The binder covers a patch of a YdhG-like domain-containing protein from Bacteroidota where a loop runs beside a helix. The loop offers backbone groups for hydrogen bonding and a hydrophobic stretch flanked by charges, while the helix mixes polar and aliphatic side chains. The binder is a nanobody, and each chain is numbered sequentially, not by an antibody scheme. All structures and binding effects here are computed predictions, not measurements.

Target: MNNQVTEYIENAPIEQKEMMKIIRELIHQNVPNLIEEFKWNRPVFKTTKDFAYFQVNKNYLTLGFSMDIDKIIDPKNKLEGTGKTMRHIKLKHTTEIDRTELKTWFLAITNN

Starting nanobody: EVQLVESGGGLVQAGESLRLSCAASGSLLRKYPMGWYRQPPGKQREGVAAILPDGSIQYAESVKGRFAISKANAKNTVYLQMNSLRPEDTAVYYCKVVVRRRGYWGQGTQVTVSS

The predicted pose of the binder on its target:
Amino acid sequence: MNNQVTEYIENAPIEQKEMMKIIRELIHQNVPNLIEEFKWNRPVFKTTKDFAYFQVNKNYLTLGFSMDIDKIIDPKNKLEGTGKTMRHIKLKHTTEIDRTELKTWFLAITNN
Amino acid sequence: EVQLVESGGGLVQAGESLRLSCAASGSLLRKYPMGWYRQPPGKQREGVAAILPDGSIQYAESVKGRFAISKANAKNTVYLQMNSLRPEDTAVYYCKVVVRRRGYWGQGTQVTVSS
């Protein structure tokens, strides 16, 4: 656990804090050899390469991904972004966290 | 390699139903997320429905209550039952599976809904 990542999470508004705690735990449970970094004023998660980040916003949490969209199934059209390798979703409440969906995405983008 | 073959598309009138099928090569469907996307004329491809590895099902908001996704693991086939079709459901429908960090698409099947 990275202390700067923990501090970032603990200083967030209550809803974003709880969402980040849930997702952080989910990443640790499903991604072996995970490294947490703090850079660009935000938590970043990596293995050999960066694959995810948090960004706290006024009324929502951004969960960002470094991903090839082709490796993901997103039937609710949640993924936003126009770049080649970066996508994100916006989460307002803990009830919006689909653990199976996120587990599936983390496994797809980090599993070799 | 995984191959996906869609079938069941066609021309129907608004309010009618169609059932799409997607047959996959191999026995991998039960392990991997599978779903349907569609590409309306002149628009980007969009998600429609999926079955996740734990059996949970997701739908795009625009099709909830009208479409039903299911699968037959013994036949290695996923289905999309499309009821109460509307002209805006007109699109090429694609099956997709994600296997070991790679997405596979079928060739697509045309669904045209006339008013």

At the start, the target's Ile73 lies against binder residues Pro33 and Ala50, and the surrounding loop hydrogen-bonds with the binder's Tyr37, Gly47, Lys96 and Trp105. CDR2 faces the beginning of the helix, where binder Gln58 hydrogen-bonds to target Asp98 and Glu101. Each step modifies the template, meaning the best design so far.

## Step 1: P33E, K96Y, R101T, R102T

Set against the starting template, this variant has far inferior predicted binding. It cannot be placed reliably on the target. Binder Lys96 normally hydrogen-bonds to the backbone of target Asp70 and Ile72, and binder Arg101 to that of target Ile109 and Asn111. Tyrosine and threonine may be poor substitutes for these long, flexible donors, but no swap is isolated.

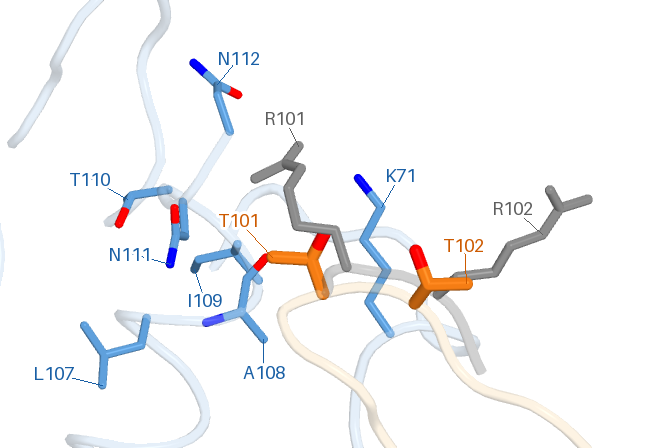
R101T and R102T overlaid on the earlier pose near target Lys71, Ile109 and Asn111, with old side chains gray, new ones orange and target residues blue. These views use one predicted model apiece and draw its polar contacts as dashes; the text counts only contacts that most of the models share.

## Step 2: V99D

V99D is predicted to improve binding greatly, and it joins the template. In CDR3, Val99 has no lasting target contact, and Asp99 only grazes target Lys71. Binder Arg101 stops crowding that lysine, binder Ala60 gains a backbone hydrogen bond with target Pro75, and binder Leu52 loses its packing against target Glu101. A plausible reading is that an acid eases repulsion between this arginine-rich loop and the lysine.

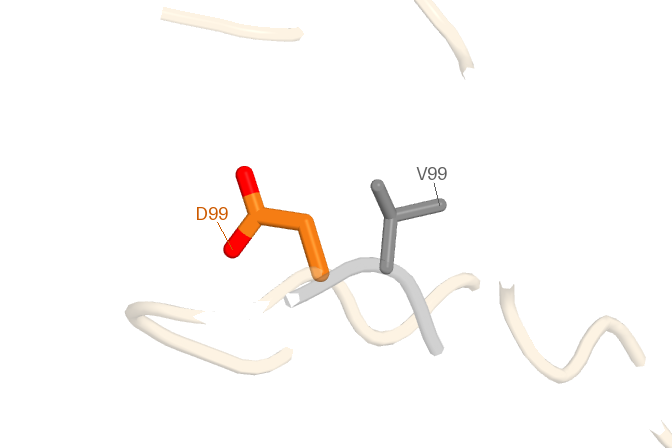
V99D, with no target residue near enough to be drawn.

## Step 3: G35S, V98F, R100G, G103S

The predicted affinity of this combination trails the template's by a wide margin. No dependable complex emerges. In the template, binder Val98 rests against target Lys71 and Ile73, while the backbones of binder Arg100 and Gly103 bond to target Lys71 and Asp70. Added bulk or altered flexibility could upset that close fit.

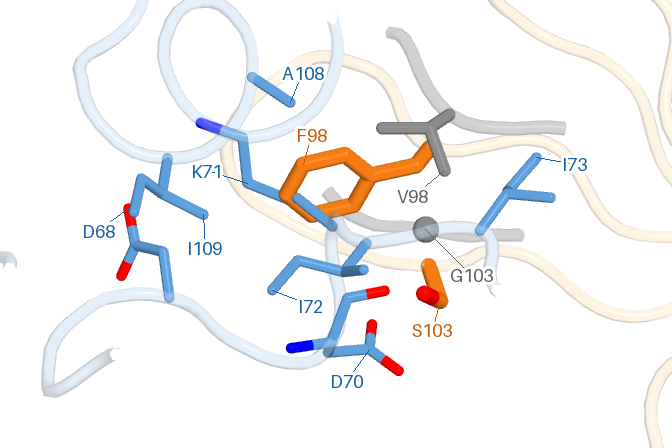
V98F and G103S overlaid on the earlier pose beside target Asp70, Lys71 and Ile73.

## Step 4: P53V

If P53V were made in this template, binding would be expected to suffer severely. Pro53 in CDR2 leans on target Thr104, and the variant has no trustworthy pose. Valine could make a similar nonpolar contact, so the contacts alone don't explain the loss.

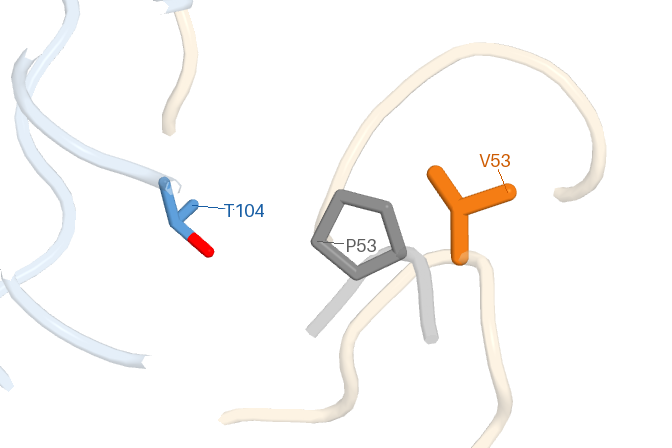
P53V overlaid on the earlier pose next to target Thr104.

## Step 5: D54R, S56T, V98L, R102S

Compared with the template, this variant's modelled binding is far inferior. Its placement is uncertain. Binder Asp54 and Ser56 only skim target Thr100 in the template, as binder Arg102 does target Lys71. That makes the more closely packed binder Val98 a reasonable suspect, although the charge changes may also matter.

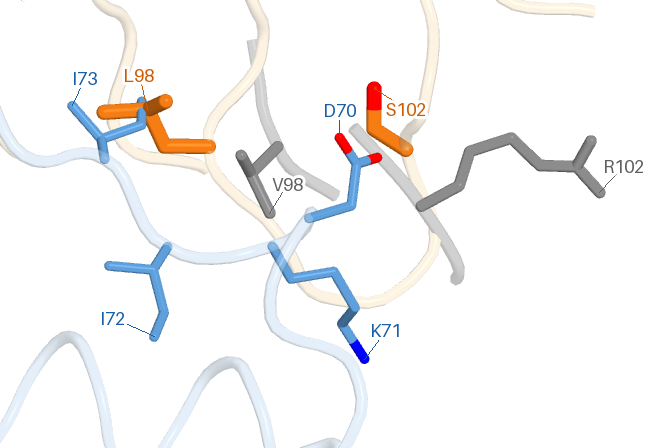
V98L and R102S overlaid on the earlier pose by target Asp70 through Ile73.

## Step 6: R100Y

R100Y is predicted to make little difference to binding, so the template keeps arginine. Both residues hydrogen-bond to target Lys71 through the CDR3 backbone, which may be why trading a charged side chain for an aromatic one is tolerated.

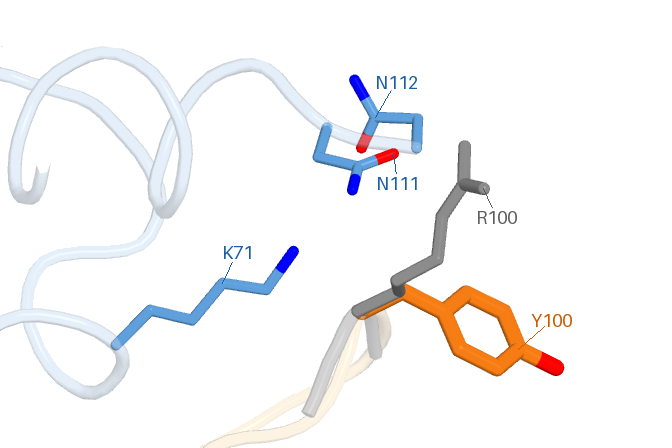
R100Y with target Lys71, Asn111 and Asn112.

## Step 7: G35F

The affinity computed for G35F falls far below the template's. Gly35 in CDR1 sits just within reach of target Ile73, and phenylalanine leaves no convincing pose. A hydrophobic ring beside isoleucine sounds attractive, but there is probably no room for one.

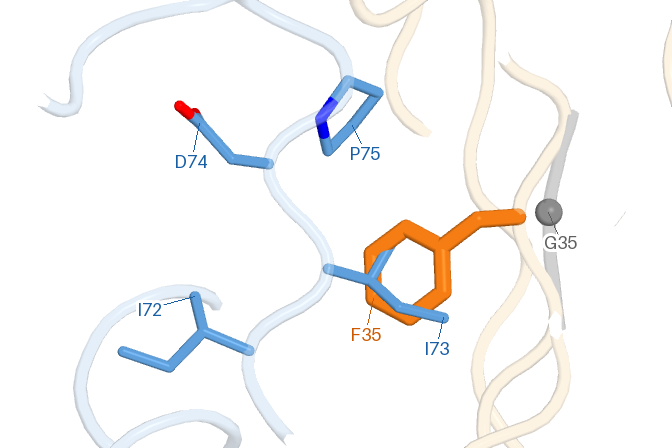
G35F overlaid on the earlier pose against target Ile72 through Pro75.

## Step 8: P33F, S56F, Y59W, R102K

With these swaps, predicted binding is badly compromised. The model settles on no clear arrangement. Binder Ser56, Tyr59 and Arg102 make only glancing contacts in the template, whereas Pro33 nestles against target Ile73 and Thr104. A ring at binder position 33 might force the surfaces apart, though its effect isn't separable here.

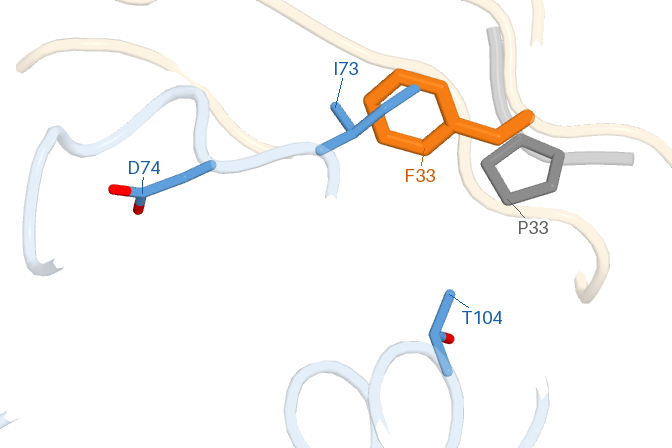
P33F overlaid on the earlier pose near target Ile73, Asp74 and Thr104.

## Step 9: L52R

Set beside the template, L52R is predicted to be a far inferior binder. Leu52 in CDR2 lies against target Thr100, and the arginine variant cannot be positioned with confidence. Although target Glu101 is nearby, a compact nonpolar side chain seems to suit this spot better than a long cationic one.

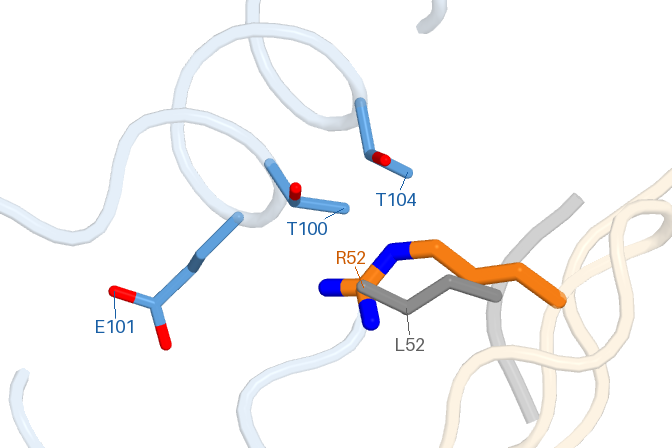
L52R overlaid on the earlier pose by target Thr100, Glu101 and Thr104.

## Step 10: K96Y, D99Y, R101G, G103L

These CDR3 swaps are expected to impair binding severely. No reliable pose remains. They remove binder Lys96, which bonds to the target loop's backbone and lies along its Ile73, as well as the helpful binder Asp99. They also add bulk at binder Gly103, whose backbone bonds to target Asp70. Any of these could contribute.

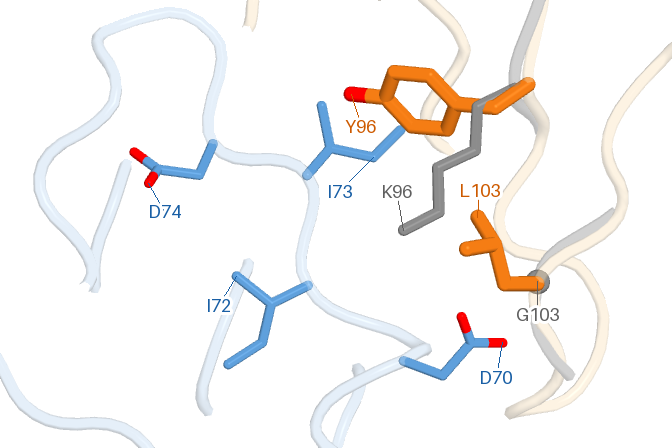
K96Y and G103L overlaid on the earlier pose beside target Asp70, Ile72 and Ile73.

## Step 11: G35D

The expected affinity with G35D lags far behind the template's. Glycine's light contact with target Ile73 gives way to an unresolved complex. Repulsion from target Asp74 is possible, but since neutral phenylalanine also fares badly, lack of space is the simpler inference.

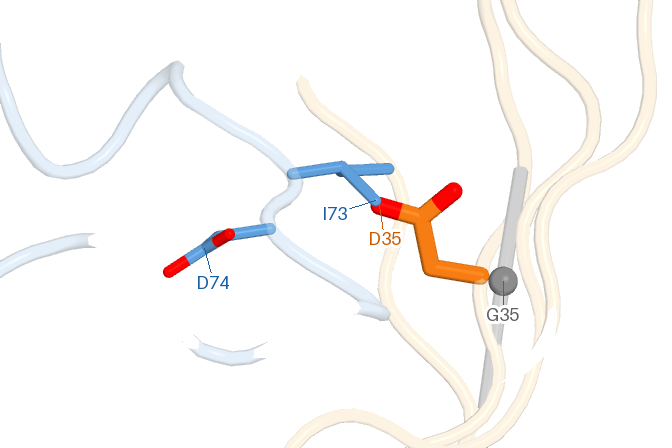
G35D overlaid on the earlier pose near target Ile73 and Asp74.

## Step 12: P33Y, S56Y, R100Y, R102L

Were these swaps made, binding would be expected to suffer heavily. The variant has no credible docked position. R100Y is neutral alone, which points toward the other swaps or their combination. As in step 8, a ring replaces binder Pro33 against target Ile73 and Thr104, so crowding is again plausible but unproven.

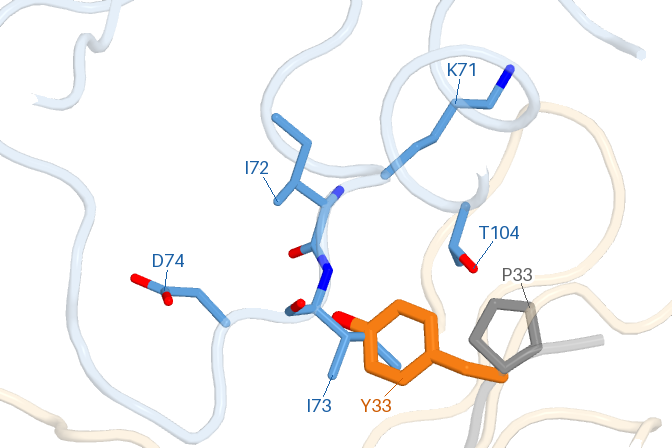
P33Y overlaid on the earlier pose by target Ile73, Asp74 and Thr104.

## Step 13: V98I

Against the template, V98I comes out far inferior in predicted binding. Binder Val98 fits against target Lys71 and Ile73, and just one extra methylene leaves the pose in doubt. Together with the leucine and phenylalanine combinations, this suggests a tight size limit.

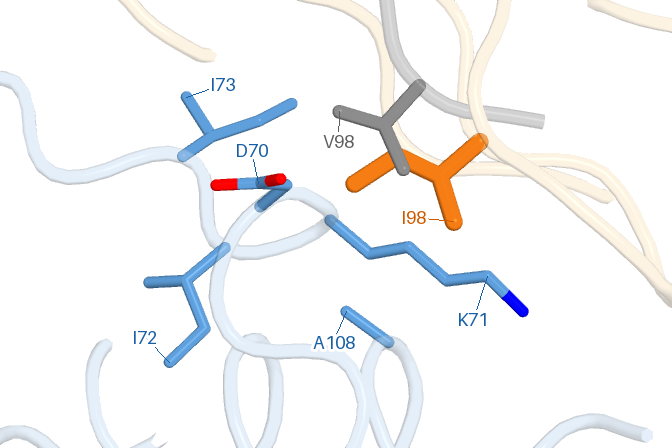
V98I with target Lys71, Ile73 and Ala108.

## Step 14: L52D

L52D is predicted to weaken binding greatly. Where binder Leu52 presses on target Thr100, aspartate merely brushes target Thr104. Packing is also lost between binder Pro33 and target Thr104, and between binder Lys96 and target Ile73. With either charge disfavored, binder position 52 appears to need nonpolar surface.

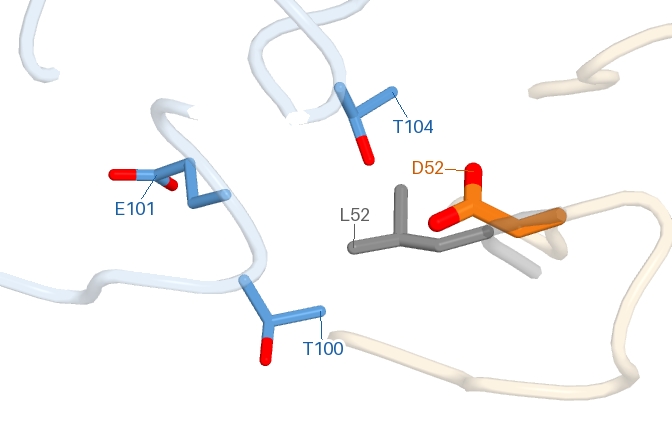
L52D with target Thr100, Glu101 and Thr104.

## Step 15: R100L

The modelled affinity with R100L trails the template's. The backbone hydrogen bond to target Lys71 survives, so the contacts don't account for the drop. Arginine and tyrosine both have polar ends, which this position may prefer to a purely aliphatic group.

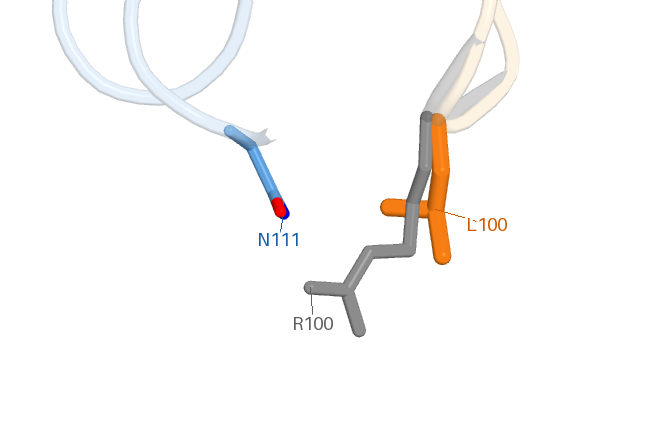
R100L beside target Asn111.

## Step 16: S56Y

If S56Y were made, binding would be expected to improve, and this variant becomes the template. Ser56 in CDR2 hardly reaches target Thr100, but tyrosine lies against both Thr100 and Asp98 of the target and hydrogen-bonds to the latter. Binder Leu52 shifts from target Thr100 to Thr104, while binder Pro33 and Lys96 lose their packing against target Thr104 and Ile73, respectively. Tyrosine's added reach apparently outweighs those losses.

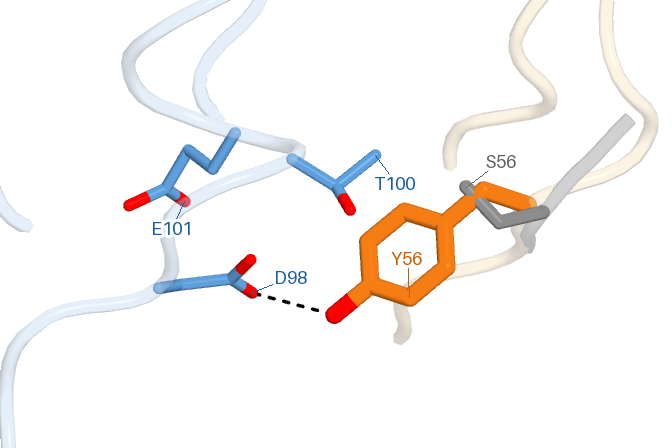
S56Y with target Asp98, Thr100 and Glu101.

## Step 17: R30G, P33A, P53V, Y56S

Set against the template, this variant has superior predicted binding, and all its swaps carry forward. Binder Pro53 has no persistent contact in the outgoing template, whereas Val53 meets target Lys103, Thr104 and Leu107 and hydrogen-bonds to Thr104 through its backbone. Binder Ala33 sits more snugly on target Ile73, and the unchanged binder Tyr32 now engages target Leu107, Ala108 and Asn112.

In exchange, binder Ser56 gives up tyrosine's contacts, and binder Val98 no longer rests on target Ile73. Binder position 30 has no steady contact either way. Since P53V alone fares badly in step 4, its effect seems to depend on context. Perhaps replacing both prolines lets CDR1 and CDR2 settle onto the helix, but no single swap can take the credit.

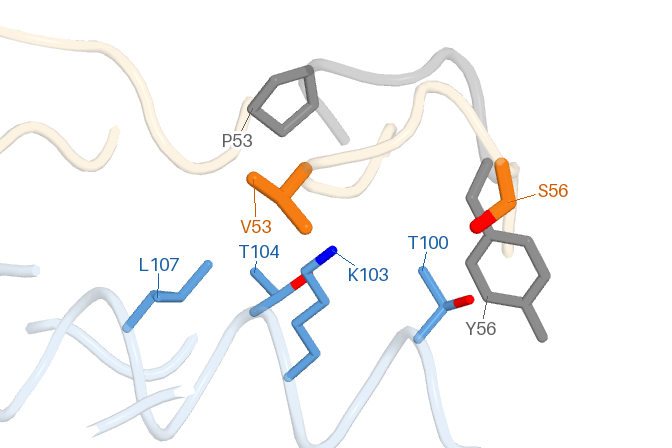
P53V and Y56S near target Thr100, Lys103, Thr104 and Leu107, with the old binder overlaid on the new pose.

## Step 18: Y32Q, D54E, Y59D, R100Q

These swaps are predicted to impair binding greatly, and none is kept. Binder Gln32 loses tyrosine's hold on target Leu107, Ala108 and Asn112, and binder Val53 also leaves target Leu107. Binder Glu54 trades a hydrogen bond with target Thr100 for a salt bridge with target Lys103. Binder Gln100 still bonds to target Asn111 but no longer to Lys71, while binder position 59 stays marginal. The new salt bridge apparently cannot offset the rest, with lost helix packing a likely cost.

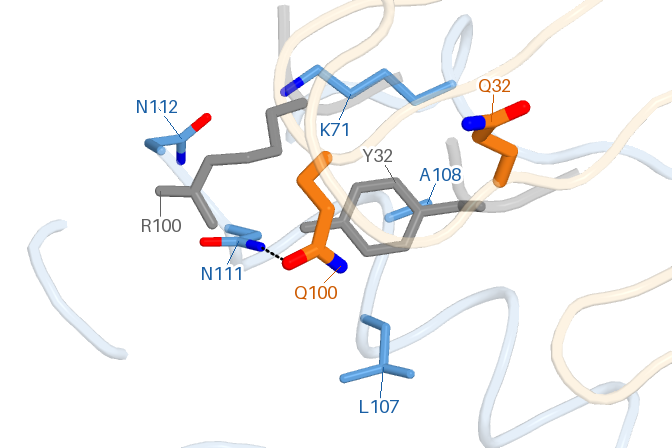
R100Q and Y32Q with target Lys71, Leu107, Ala108, Asn111 and Asn112.

## What this target wants

The best design is the one from step 17, carrying R30G, P33A, P53V and V99D. It has a confidently modelled interface and is predicted to bind far better than the starting nanobody.

Final sequence: EVQLVESGGGLVQAGESLRLSCAASGSLLGKYAMGWYRQPPGKQREGVAAILVDGSIQYAESVKGRFAISKANAKNTVYLQMNSLRPEDTAVYYCKVVDRRRGYWGQGTQVTVSS

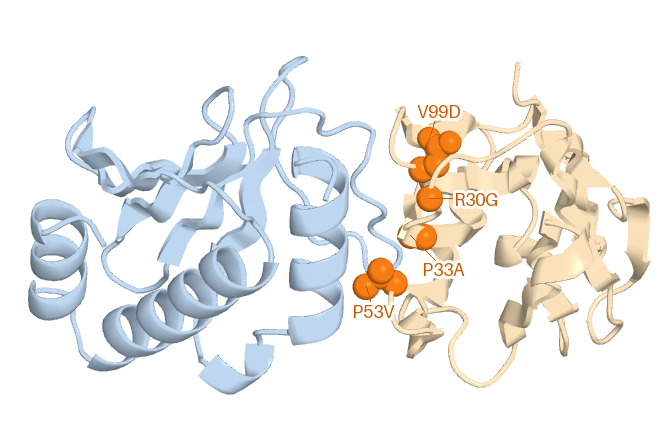
The final complex, with the target pale blue, the binder pale orange and side chains that differ from the start shown as orange spheres.

Along the target loop, the predictions favor a close fit with hydrogen bonds to the backbone. The binder does best with Gly35, Val98 and a small residue at position 33, while its Lys96 and Tyr37 supply those bonds. An acid at binder position 99, near target Lys71, gives the largest predicted gain of any single swap. Binder Tyr37, Gly47, Ala50 and Gln58 make contacts in both the starting and final designs, though none is varied.

Along the helix, the predictions favor nonpolar packing from binder Leu52, Val53 and the ring of Tyr32, with Asp54 bonding to target Thr100. Binder Val53 is favored only alongside its step 17 partners. Tyrosine at binder position 56 helps an earlier template but is untested in the final one, and binder position 100 accepts arginine or tyrosine more readily than leucine.

On the binder, the predictions argue against adding a side chain at 35, enlarging 98 or putting a charge at 52. Less certainly, since the evidence comes from combined swaps, they also disfavor aromatic rings at 33 and replacing Tyr32 or Lys96.